Interviewer: The target is a TPR repeat protein from Marinobacter: MVHRFRPSWLSGLLVLLWLTGCAGPSVTPEAHPKPEPDPVKAAELAEQGKAAWDSGEADQAIEDWTQAVRLNPADATTINNLALALADRHDYEAAADFLKQGIAESPGVPELHYNLAVISELYLLDLKTALSQYRAYEALSTEEDADVAGWIADLKRRLEE

The starting nanobody, numbered sequentially along its chain, is: QVQLVESGGGLVQAGGSLRLSCAASGFTFSNHAMHWYRQAPGKEREWVAAISGDGSKIHYADSVKGRFTISRDNAKNTVYLQMNSLKPEDTAVYYCNVMILPAGGERKSYWGQGTQVTVSA

This is the structural model for those sequences.
């Protein structure tokens, strides 16, 4: 019943079935190419980041996860882990920015909304973002959350009447 | 063990001023937003003001805006509430508050014991 900052460490359930045949590099000789998504490399970087984090190498974890998210922006779990690591070193604006990017790619993942709401309320004092993101979390959740409902009621009083 | 200790309350005439302090320990003070709340007799606790960890963002309840000023001194781990132009309706116990999200844990809210402010007509 108690709500937590959601550590999104999936217990290593890795969907390993990448059914691509030959994954060659993308080449665009006439313009500076945008980075091509590379979900195999992204998964490797996500695992490296987790290992670095688990061994106390927070800066390395953040570096690996930042690259992983660049190569697979739809990996909401890695985005969430990256945001939590940034918040742990007090880089709250960067954490919020990555969460917003994650929500743009994966708007139906409740944890992204919850964590953006918590960071916004507790650290950034961006109370309007906090309220909207707690409401989004509530709308996506299948179970009632009495703590979040109370936080929404308090934010409504603080912002308007 | 998070500790918040408010001080500076007392009895003051309407129109007067008081400055509240909250000494904080047991967490990295400069990383956390700090809040003041108050509770008048027979009423629910209401939020008064908040200040971000670096002091760059400040919010006030409409009922105190322009009269109260929140500030912090991160070298002294202390948050302040300067209360000017006090009114009888400001009479309440004033509480210092911090909300903390520990790594891998649950969001928790911590409160001081409060300091009484009484504003006589």
């Amino acid at each position: 019943m108690v709500h937590r900052f959601r550590p999104s460490w999936l217990s290593g359930l890795l969907v390993l079935l990448w059914l691509t045949g030959c994954a060659g590099p993308s080449v665009t000789p006439e313009a500076h190419p945008k980075p091509e998504p590379d979900p195999v490399k992204a998964a490797e970087l996500a695992e490296q980041g987790k290992a670095a984090w688990d061994s106390g190498e927070a800066d390395q974890a953040i570096e690996d996860w930042t690259q992983a998210v660049r190569l697979n922006p739809a990996d909401a779990t890695t985005i969430n882990n990256l945001a939590l690591a940034l918040a742990d070193r007090h880089d709250y604006e960067a954490a919020a920015d990555f969460l917003k990017q994650g929500i743009a790619e994966s708007p139906g993942v409740p944890e992204l909304h919850y964590n953006l709401a918590v960071i916004s309320e507790l650290y950034l004092l961006d109370l309007k973002t906090a309220l909207s993101q707690y409401r989004a979390y509530e709308a996506l959740s299948t179970e009632e959350d009495a703590d979040v409902a109370g936080w929404i009621a308090d934010l409504k009083r603080r912002l308007e009447e | 063990q998070v500790q918040l200790v408010e001080s500076g309350g007392g009895l003051v005439q309407a129109g007067g001023s008081l400055r509240l302090s909250c000494a904080a320990s047991g967490f990295t003070f400069s990383n956390h937003a700090m809040h003041w709340y108050r509770q008048a007799p027979g009423k629910e606790r209401e939020w008064v003001a908040a200040i971000s960890g670096d002091g760059s963002k400040i919010h006030y309840a409409d009922s105190v805006k322009g009269r109260f000023t929140i500030s912090r001194d991160n070298a002294k781990n202390t948050v302040y509430l300067q209360m000017n132009s006090l009114k009888p309706e400001d009479t309440a116990v004033y509480y210092c508050n911090v909300m903390i999200l520990p790594a891998g844990g649950e969001r928790k809210s911590y409160w001081g014991q409060g300091t009484q402010v009484t504003v006589s007509a």

Designer: All structures and effects here are computed predictions, with nothing measured in a lab.

Interviewer: What does the binder swap p.Arg107Leu do? This CDR3 arginine forms a salt bridge with target Glu121, hydrogen-bonds to Tyr134 and lies against Leu122 and Trp151.

Designer: It is predicted to destabilize the complex greatly, leaving no reliable pose. Leucine keeps some hydrophobic bulk but cannot make either polar bond, which probably explains the loss.

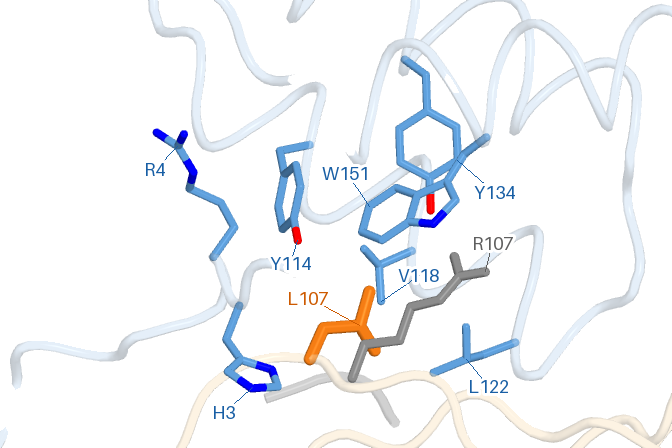
The p.Arg107Leu swap near target Leu122, Tyr134 and Trp151, with the old side chain gray, the new one orange and target residues blue. Only one of the repeated predictions is pictured each time, with dashes for its possible hydrogen bonds; some don't hold up in repeat predictions, and the text doesn't count them.

Interviewer: How about p.Ile51Leu, p.Ser52Pro and p.His59Phe in CDR2? Ile51 grazes target Leu125, Ser52 rests on it, and His59 bonds to its backbone while touching Leu125 and Leu127.

Designer: That mutant is a far poorer predicted binder, and its placement is uncertain. Phenylalanine cannot supply histidine's hydrogen bond, and proline may distort the loop, but their effects are inseparable here.

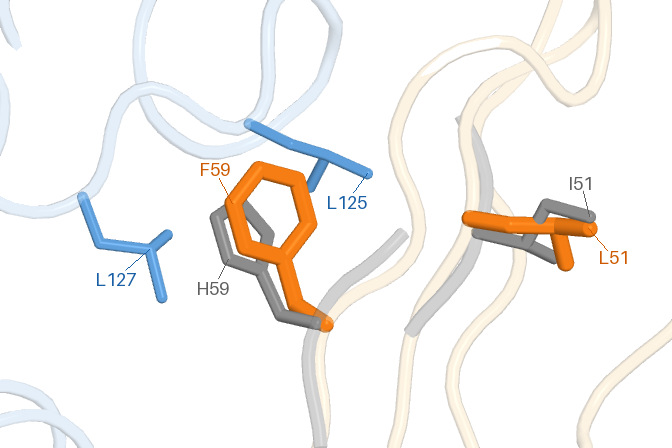
The p.His59Phe and p.Ile51Leu swaps beside target Leu125 and Leu127.

Interviewer: Take p.Leu101Ala, p.Gly105Ser and p.Arg107Tyr in CDR3. Leu101 meets target Phe5 and Val118, its backbone bonding to Tyr123. Gly105 brushes Phe5, and Arg107 holds Glu121.

Designer: By the model, this one is much less likely to bind. No dependable pose emerges. Losing both the charge and leucine's bulk could contribute.

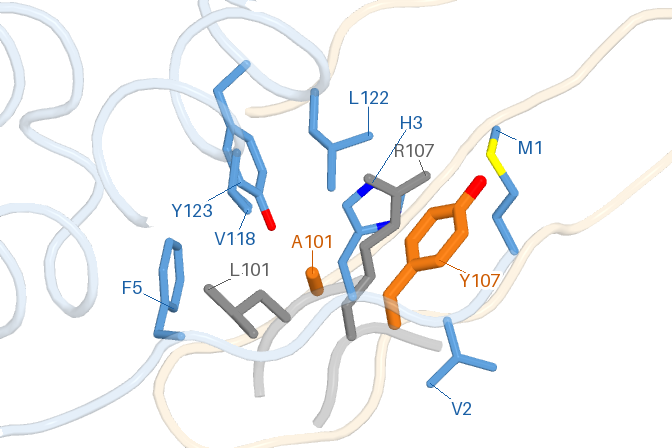
The p.Arg107Tyr and p.Leu101Ala swaps with target Phe5, Val118, Leu122 and Tyr123.

Interviewer: And p.Ala33Gly, p.Ile100Lys and p.Leu101Ile? Ala33 in CDR1 sits against target Leu125, Ile100 skims Leu122 and Tyr123, and Leu101 contacts Phe5, Val118 and Tyr123.

Designer: Expect a weaker binder, with no settled pose. Trimming alanine or placing a charge near hydrophobic residues might hurt, though no single swap can be blamed.

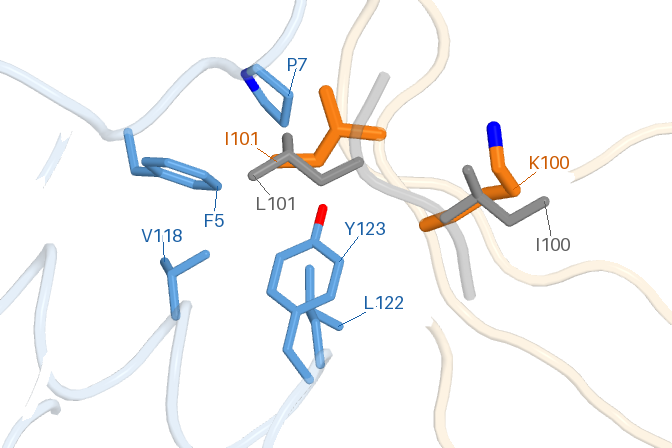
The p.Leu101Ile and p.Ile100Lys swaps near target Phe5, Val118, Leu122 and Tyr123.

Interviewer: What about p.Glu106Asp, where the CDR3 glutamate only grazes target His3?

Designer: Predicted binding is essentially unchanged, so the starting design remains the template. The shorter aspartate finds no consistent partner, suggesting that the original contact matters little.

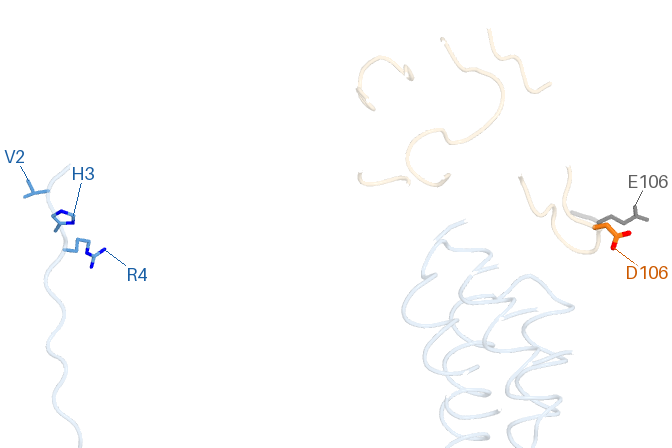
The p.Glu106Asp swap near target Val2, His3 and Arg4.

Interviewer: Suppose we combine p.Ile51Gln, p.Leu101Val and p.Gly105Pro. Ile51 and Gly105 lightly touch target Leu125 and Phe5 respectively, while Leu101 engages Phe5, Val118 and Tyr123.

Designer: Together they are predicted to destabilize the complex. Gln51 still grazes target Leu125, and Pro105 brushes Val2 and His3. Val101 only skims Phe5, Leu122 and Tyr123, so its shorter reach is one possible cause.

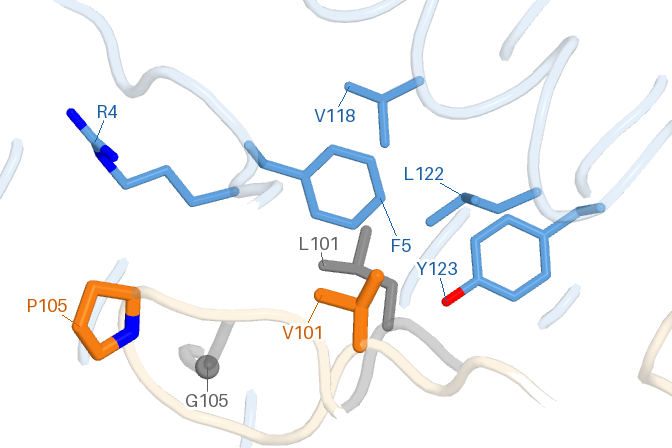
The p.Leu101Val and p.Gly105Pro swaps with target Phe5, Val118, Leu122 and Tyr123.

Interviewer: How does p.Ala33Leu fare, given alanine's contact with target Leu125?

Designer: It is a poorer predicted binder. Leucine reaches target Leu122 and Tyr123 too, but the pose shifts. Binder Lys57 gains a bond to target Leu124's backbone, while binder Ser52 loses its contact with Leu125 and His59 its hydrogen bond. The added bulk seems to displace CDR2.

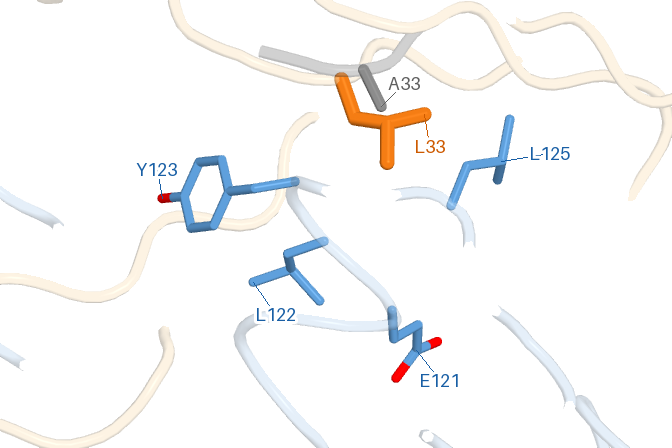
The p.Ala33Leu swap among target Leu122, Tyr123 and Leu125.

Interviewer: Consider p.Ala33Pro, p.Lys57Arg and p.Ala103Pro. Ala33 and CDR2's Lys57 both lean on target Leu125, while Ala103 in CDR3 has no regular partner.

Designer: This mutant is predicted to stabilize the complex and becomes the template. Pro33 covers target Leu122, Tyr123 and Leu125, perhaps compactly enough to avoid crowding. Arg57 forms a salt bridge with target Glu93, bonds to Leu124's backbone and lies along Leu124, Leu125 and Asp126. Pro103 makes no lasting contact. Any of the three could contribute.

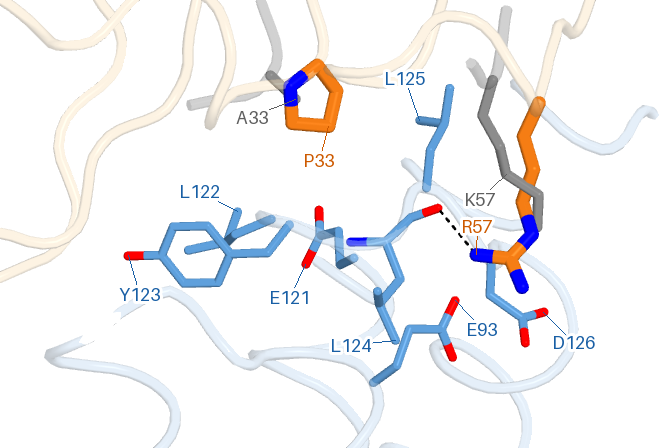
The p.Lys57Arg and p.Ala33Pro swaps with target Glu93 and the stretch from Glu121 to Asp126.

Interviewer: Then what does p.Arg57Ile do to those contacts with target Glu93 and residues 124 to 126?

Designer: The model makes it less likely to bind. Isoleucine merely brushes target Leu124 and Leu125. Both polar bonds disappear, suggesting that arginine's reach and charged tip matter here.

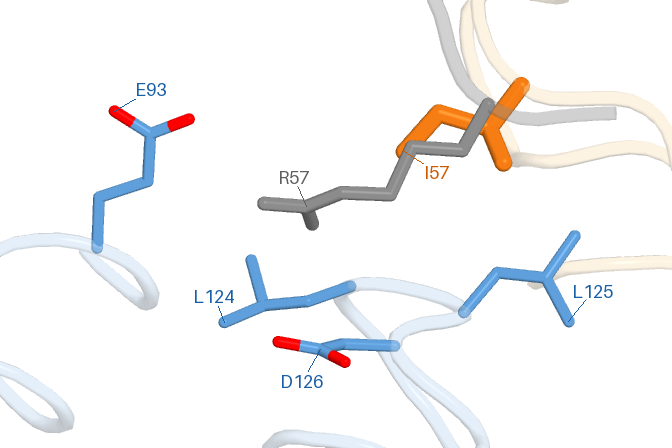
The p.Arg57Ile swap near target Glu93, Leu124, Leu125 and Asp126.

Interviewer: What of p.Asn31Tyr, p.Leu101Val and p.Arg107Ser? Asn31 in CDR1 touches and hydrogen-bonds to target His90, Leu101 now rests on Leu122, and Arg107 pairs with Glu121.

Designer: A much weaker binder is expected, without a trustworthy pose. Losing the arginine may be enough, so this says little about tyrosine at binder position 31.

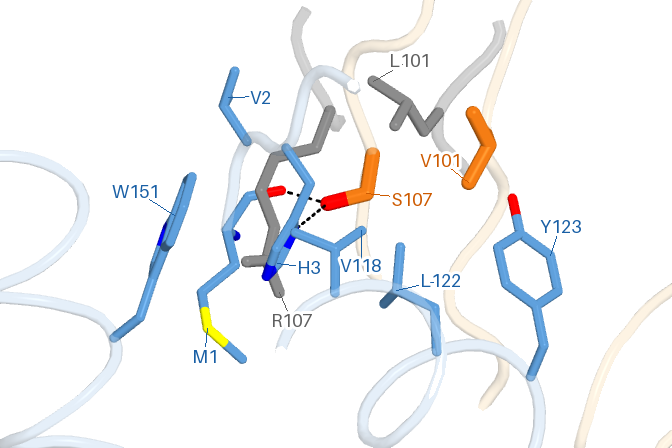
The p.Arg107Ser and p.Leu101Val swaps near target Val118, Leu122, Tyr123 and Trp151.

Interviewer: And p.Asn31Phe alone, replacing that hydrogen-bond partner of target His90?

Designer: It is a better predicted binder and takes over as the template. The pose shifts, and phenylalanine lies against target His90 without the hydrogen bond. A broad aromatic face may suit the histidine ring, although the shift could also contribute.

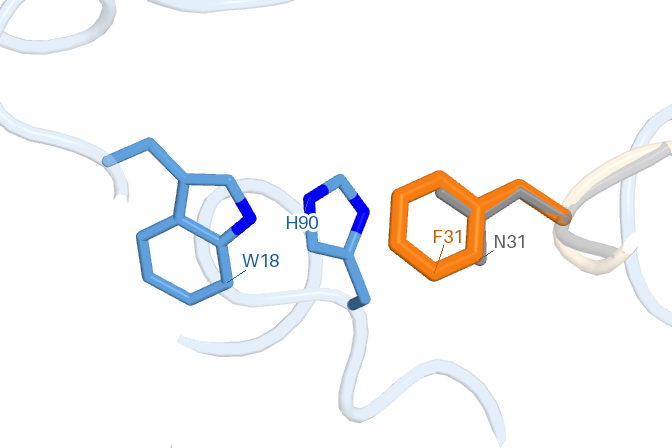
The p.Asn31Phe swap near target Trp18 and His90, with the old binder laid onto the new pose.

Interviewer: What happens with p.His59Pro? The histidine bonds to target Leu125's backbone and touches Leu125 and Leu127.

Designer: The swap is predicted to destabilize the complex. Proline keeps only the nonpolar contact with target Leu125. As the pose moves, binder framework residue Trp47 picks up target Leu127, and binder Arg57 leaves Asp126. The missing hydrogen bond is a plausible cause.

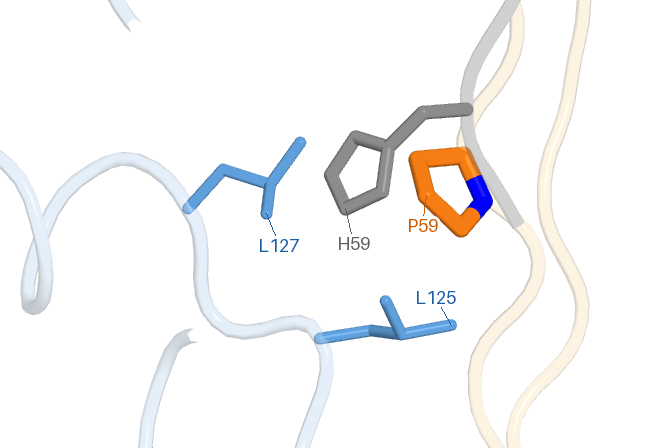
The p.His59Pro swap beside target Leu125 and Leu127.

Interviewer: How about p.Gly104Ser, at a CDR3 glycine that just brushes target Pro7?

Designer: This mutant is more likely to bind, by the model, and is the new template. Serine's backbone hydrogen-bonds to target Arg6. Being less flexible than glycine, it may hold the loop in a suitable shape.

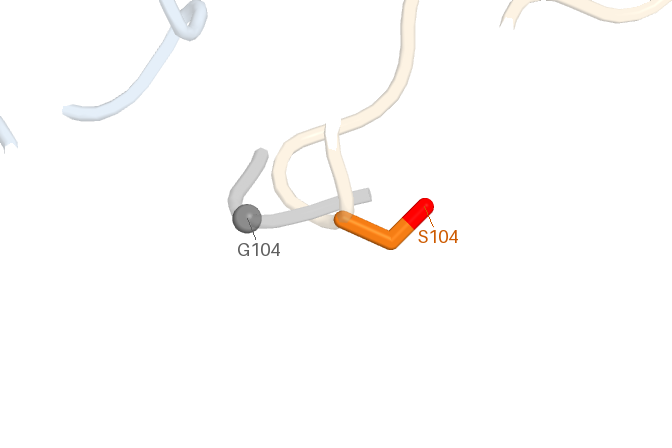
The p.Gly104Ser swap, with no target residue close enough to be drawn.

Interviewer: Next door is p.Pro103Val. That proline makes only glancing contact with target Arg6, Pro7 and Ser8.

Designer: The result is a far poorer predicted binder. Valine finds no steady partner, binder Leu101 loses target Pro7, and binder Ser104 loses its bond to Arg6. Proline probably helps by positioning its neighbors.

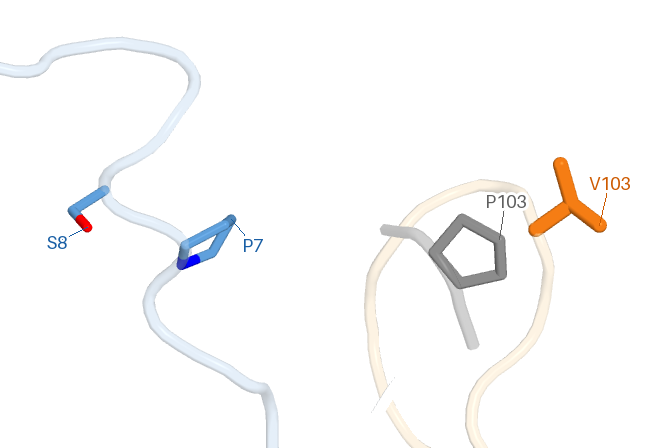
The p.Pro103Val swap near target Pro7 and Ser8.

Interviewer: What follows from p.Phe31Asn, p.Met99Val and p.Arg107Ser? Phe31 meets target His90, Met99 in CDR3 touches Leu122, and Arg107 bonds to Glu121 and Tyr134.

Designer: They are predicted to destabilize the complex severely, and no convincing pose remains. Two favorable residues go at once, so methionine's own importance stays unresolved.

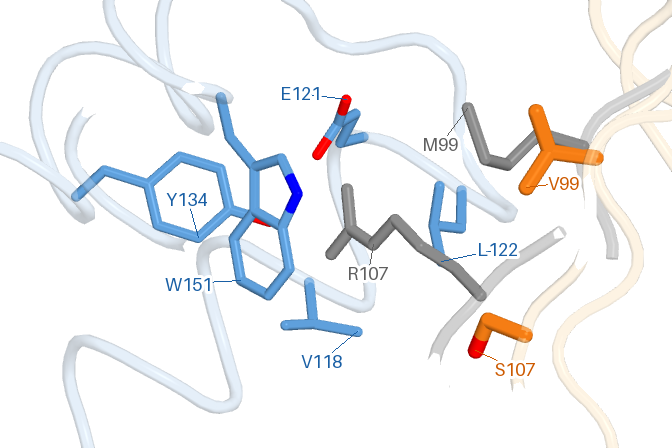
The p.Arg107Ser and p.Met99Val swaps, laid onto the template's pose, near target Glu121, Leu122, Tyr134 and Trp151.

Interviewer: And p.Ser104Tyr, where serine's backbone bonds to target Arg6?

Designer: That is expected to be a weaker binder. Tyrosine settles against target Met1 and His3, and binder Pro103 and Gly105 gain backbone bonds to target Arg4 and Val2. Binder Leu101 trades target Phe5 and Pro7 for Arg4. The large ring apparently favors a less useful arrangement of the target's N-terminal segment.

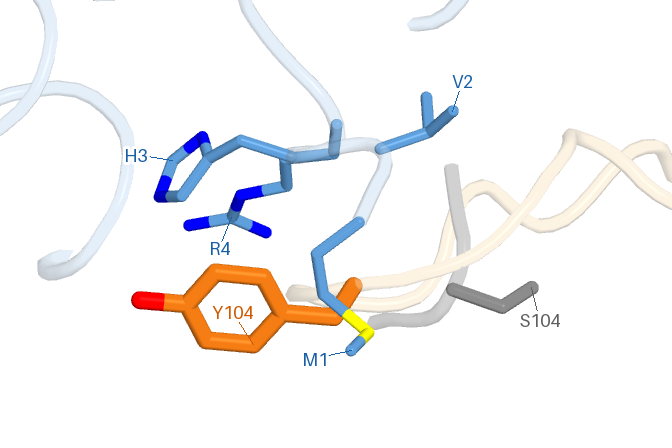
The p.Ser104Tyr swap with target Met1, Val2, His3 and Arg4.

Interviewer: What does p.Arg107Asn do, putting an amide where arginine meets target Glu121, Leu122, Tyr134 and Trp151?

Designer: By the model, binding becomes far less likely, with no clear pose. Asparagine is polar but short and neutral. Since leucine also fares badly, the site seems to need length and positive charge together.

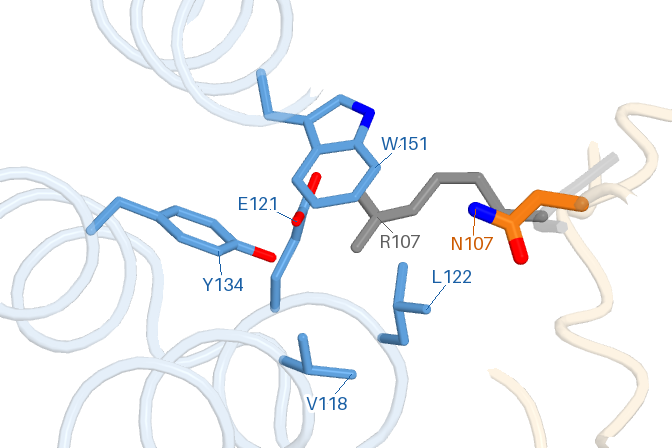
The p.Arg107Asn swap, laid onto the template's pose, near target Glu121, Leu122, Tyr134 and Trp151.

Interviewer: How do p.Pro33Met, p.Pro103Leu and p.Gly105Ala fare? Pro33 covers target Leu122, Tyr123 and Leu125, Pro103 skims Arg6 through Ser8, and Gly105 grazes Arg6.

Designer: This is a much poorer predicted binder, which the model cannot place reliably. Crowding at binder position 33 and a looser CDR3 would fit the earlier single swaps, but neither is isolated here.

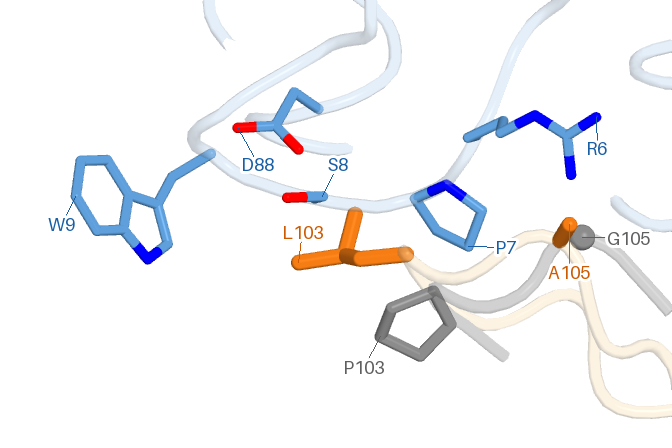
The p.Pro103Leu and p.Gly105Ala swaps, laid onto the template's pose, near target Arg6, Pro7 and Ser8.

Interviewer: Which design comes out best overall?

Designer: The template carrying p.Asn31Phe, p.Ala33Pro, p.Lys57Arg, p.Ala103Pro and p.Gly104Ser. It is a far better predicted binder than the start, with a confidently modelled interface.

Its sequence is: QVQLVESGGGLVQAGGSLRLSCAASGFTFSFHPMHWYRQAPGKEREWVAAISGDGSRIHYADSVKGRFTISRDNAKNTVYLQMNSLKPEDTAVYYCNVMILPPSGERKSYWGQGTQVTVSA

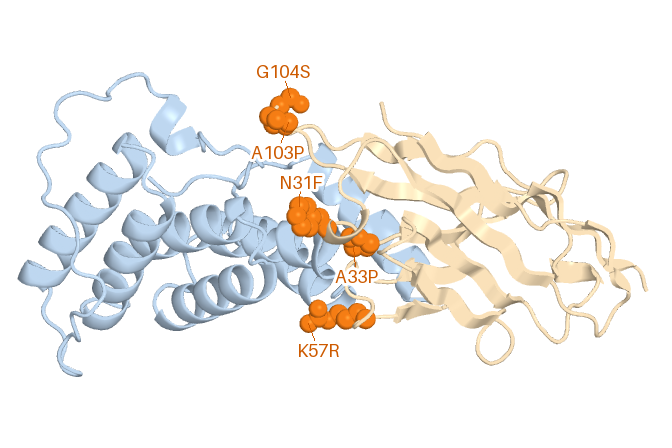
The whole final complex, with the target pale blue, the binder pale orange and side chains that differ from the start as orange spheres.

Interviewer: So what does this target want from a binder?

Designer: The predictions favor nonpolar contact with target Leu122, Tyr123 and Leu125, flanked by two binder arginines: Arg107 for target Glu121 and Tyr134, and Arg57 for Glu93 and the Leu124 backbone. Binder His59 supplies a hydrogen bond to target Leu125's backbone, and aromatic Phe31 suits target His90.

On the binder, compact Pro33 and hydrophobic Met99 and Leu101 cover that nonpolar patch, though evidence for these particular residues comes from combined swaps. Pro103 and a small Ser104 appear to shape CDR3 against the target's Phe5 to Pro7.

The predictions argue against replacing either arginine with a neutral residue, removing His59's hydrogen bond, giving up Pro103, or adding large side chains at binder positions 33 and 104, where new contacts come at the expense of existing ones.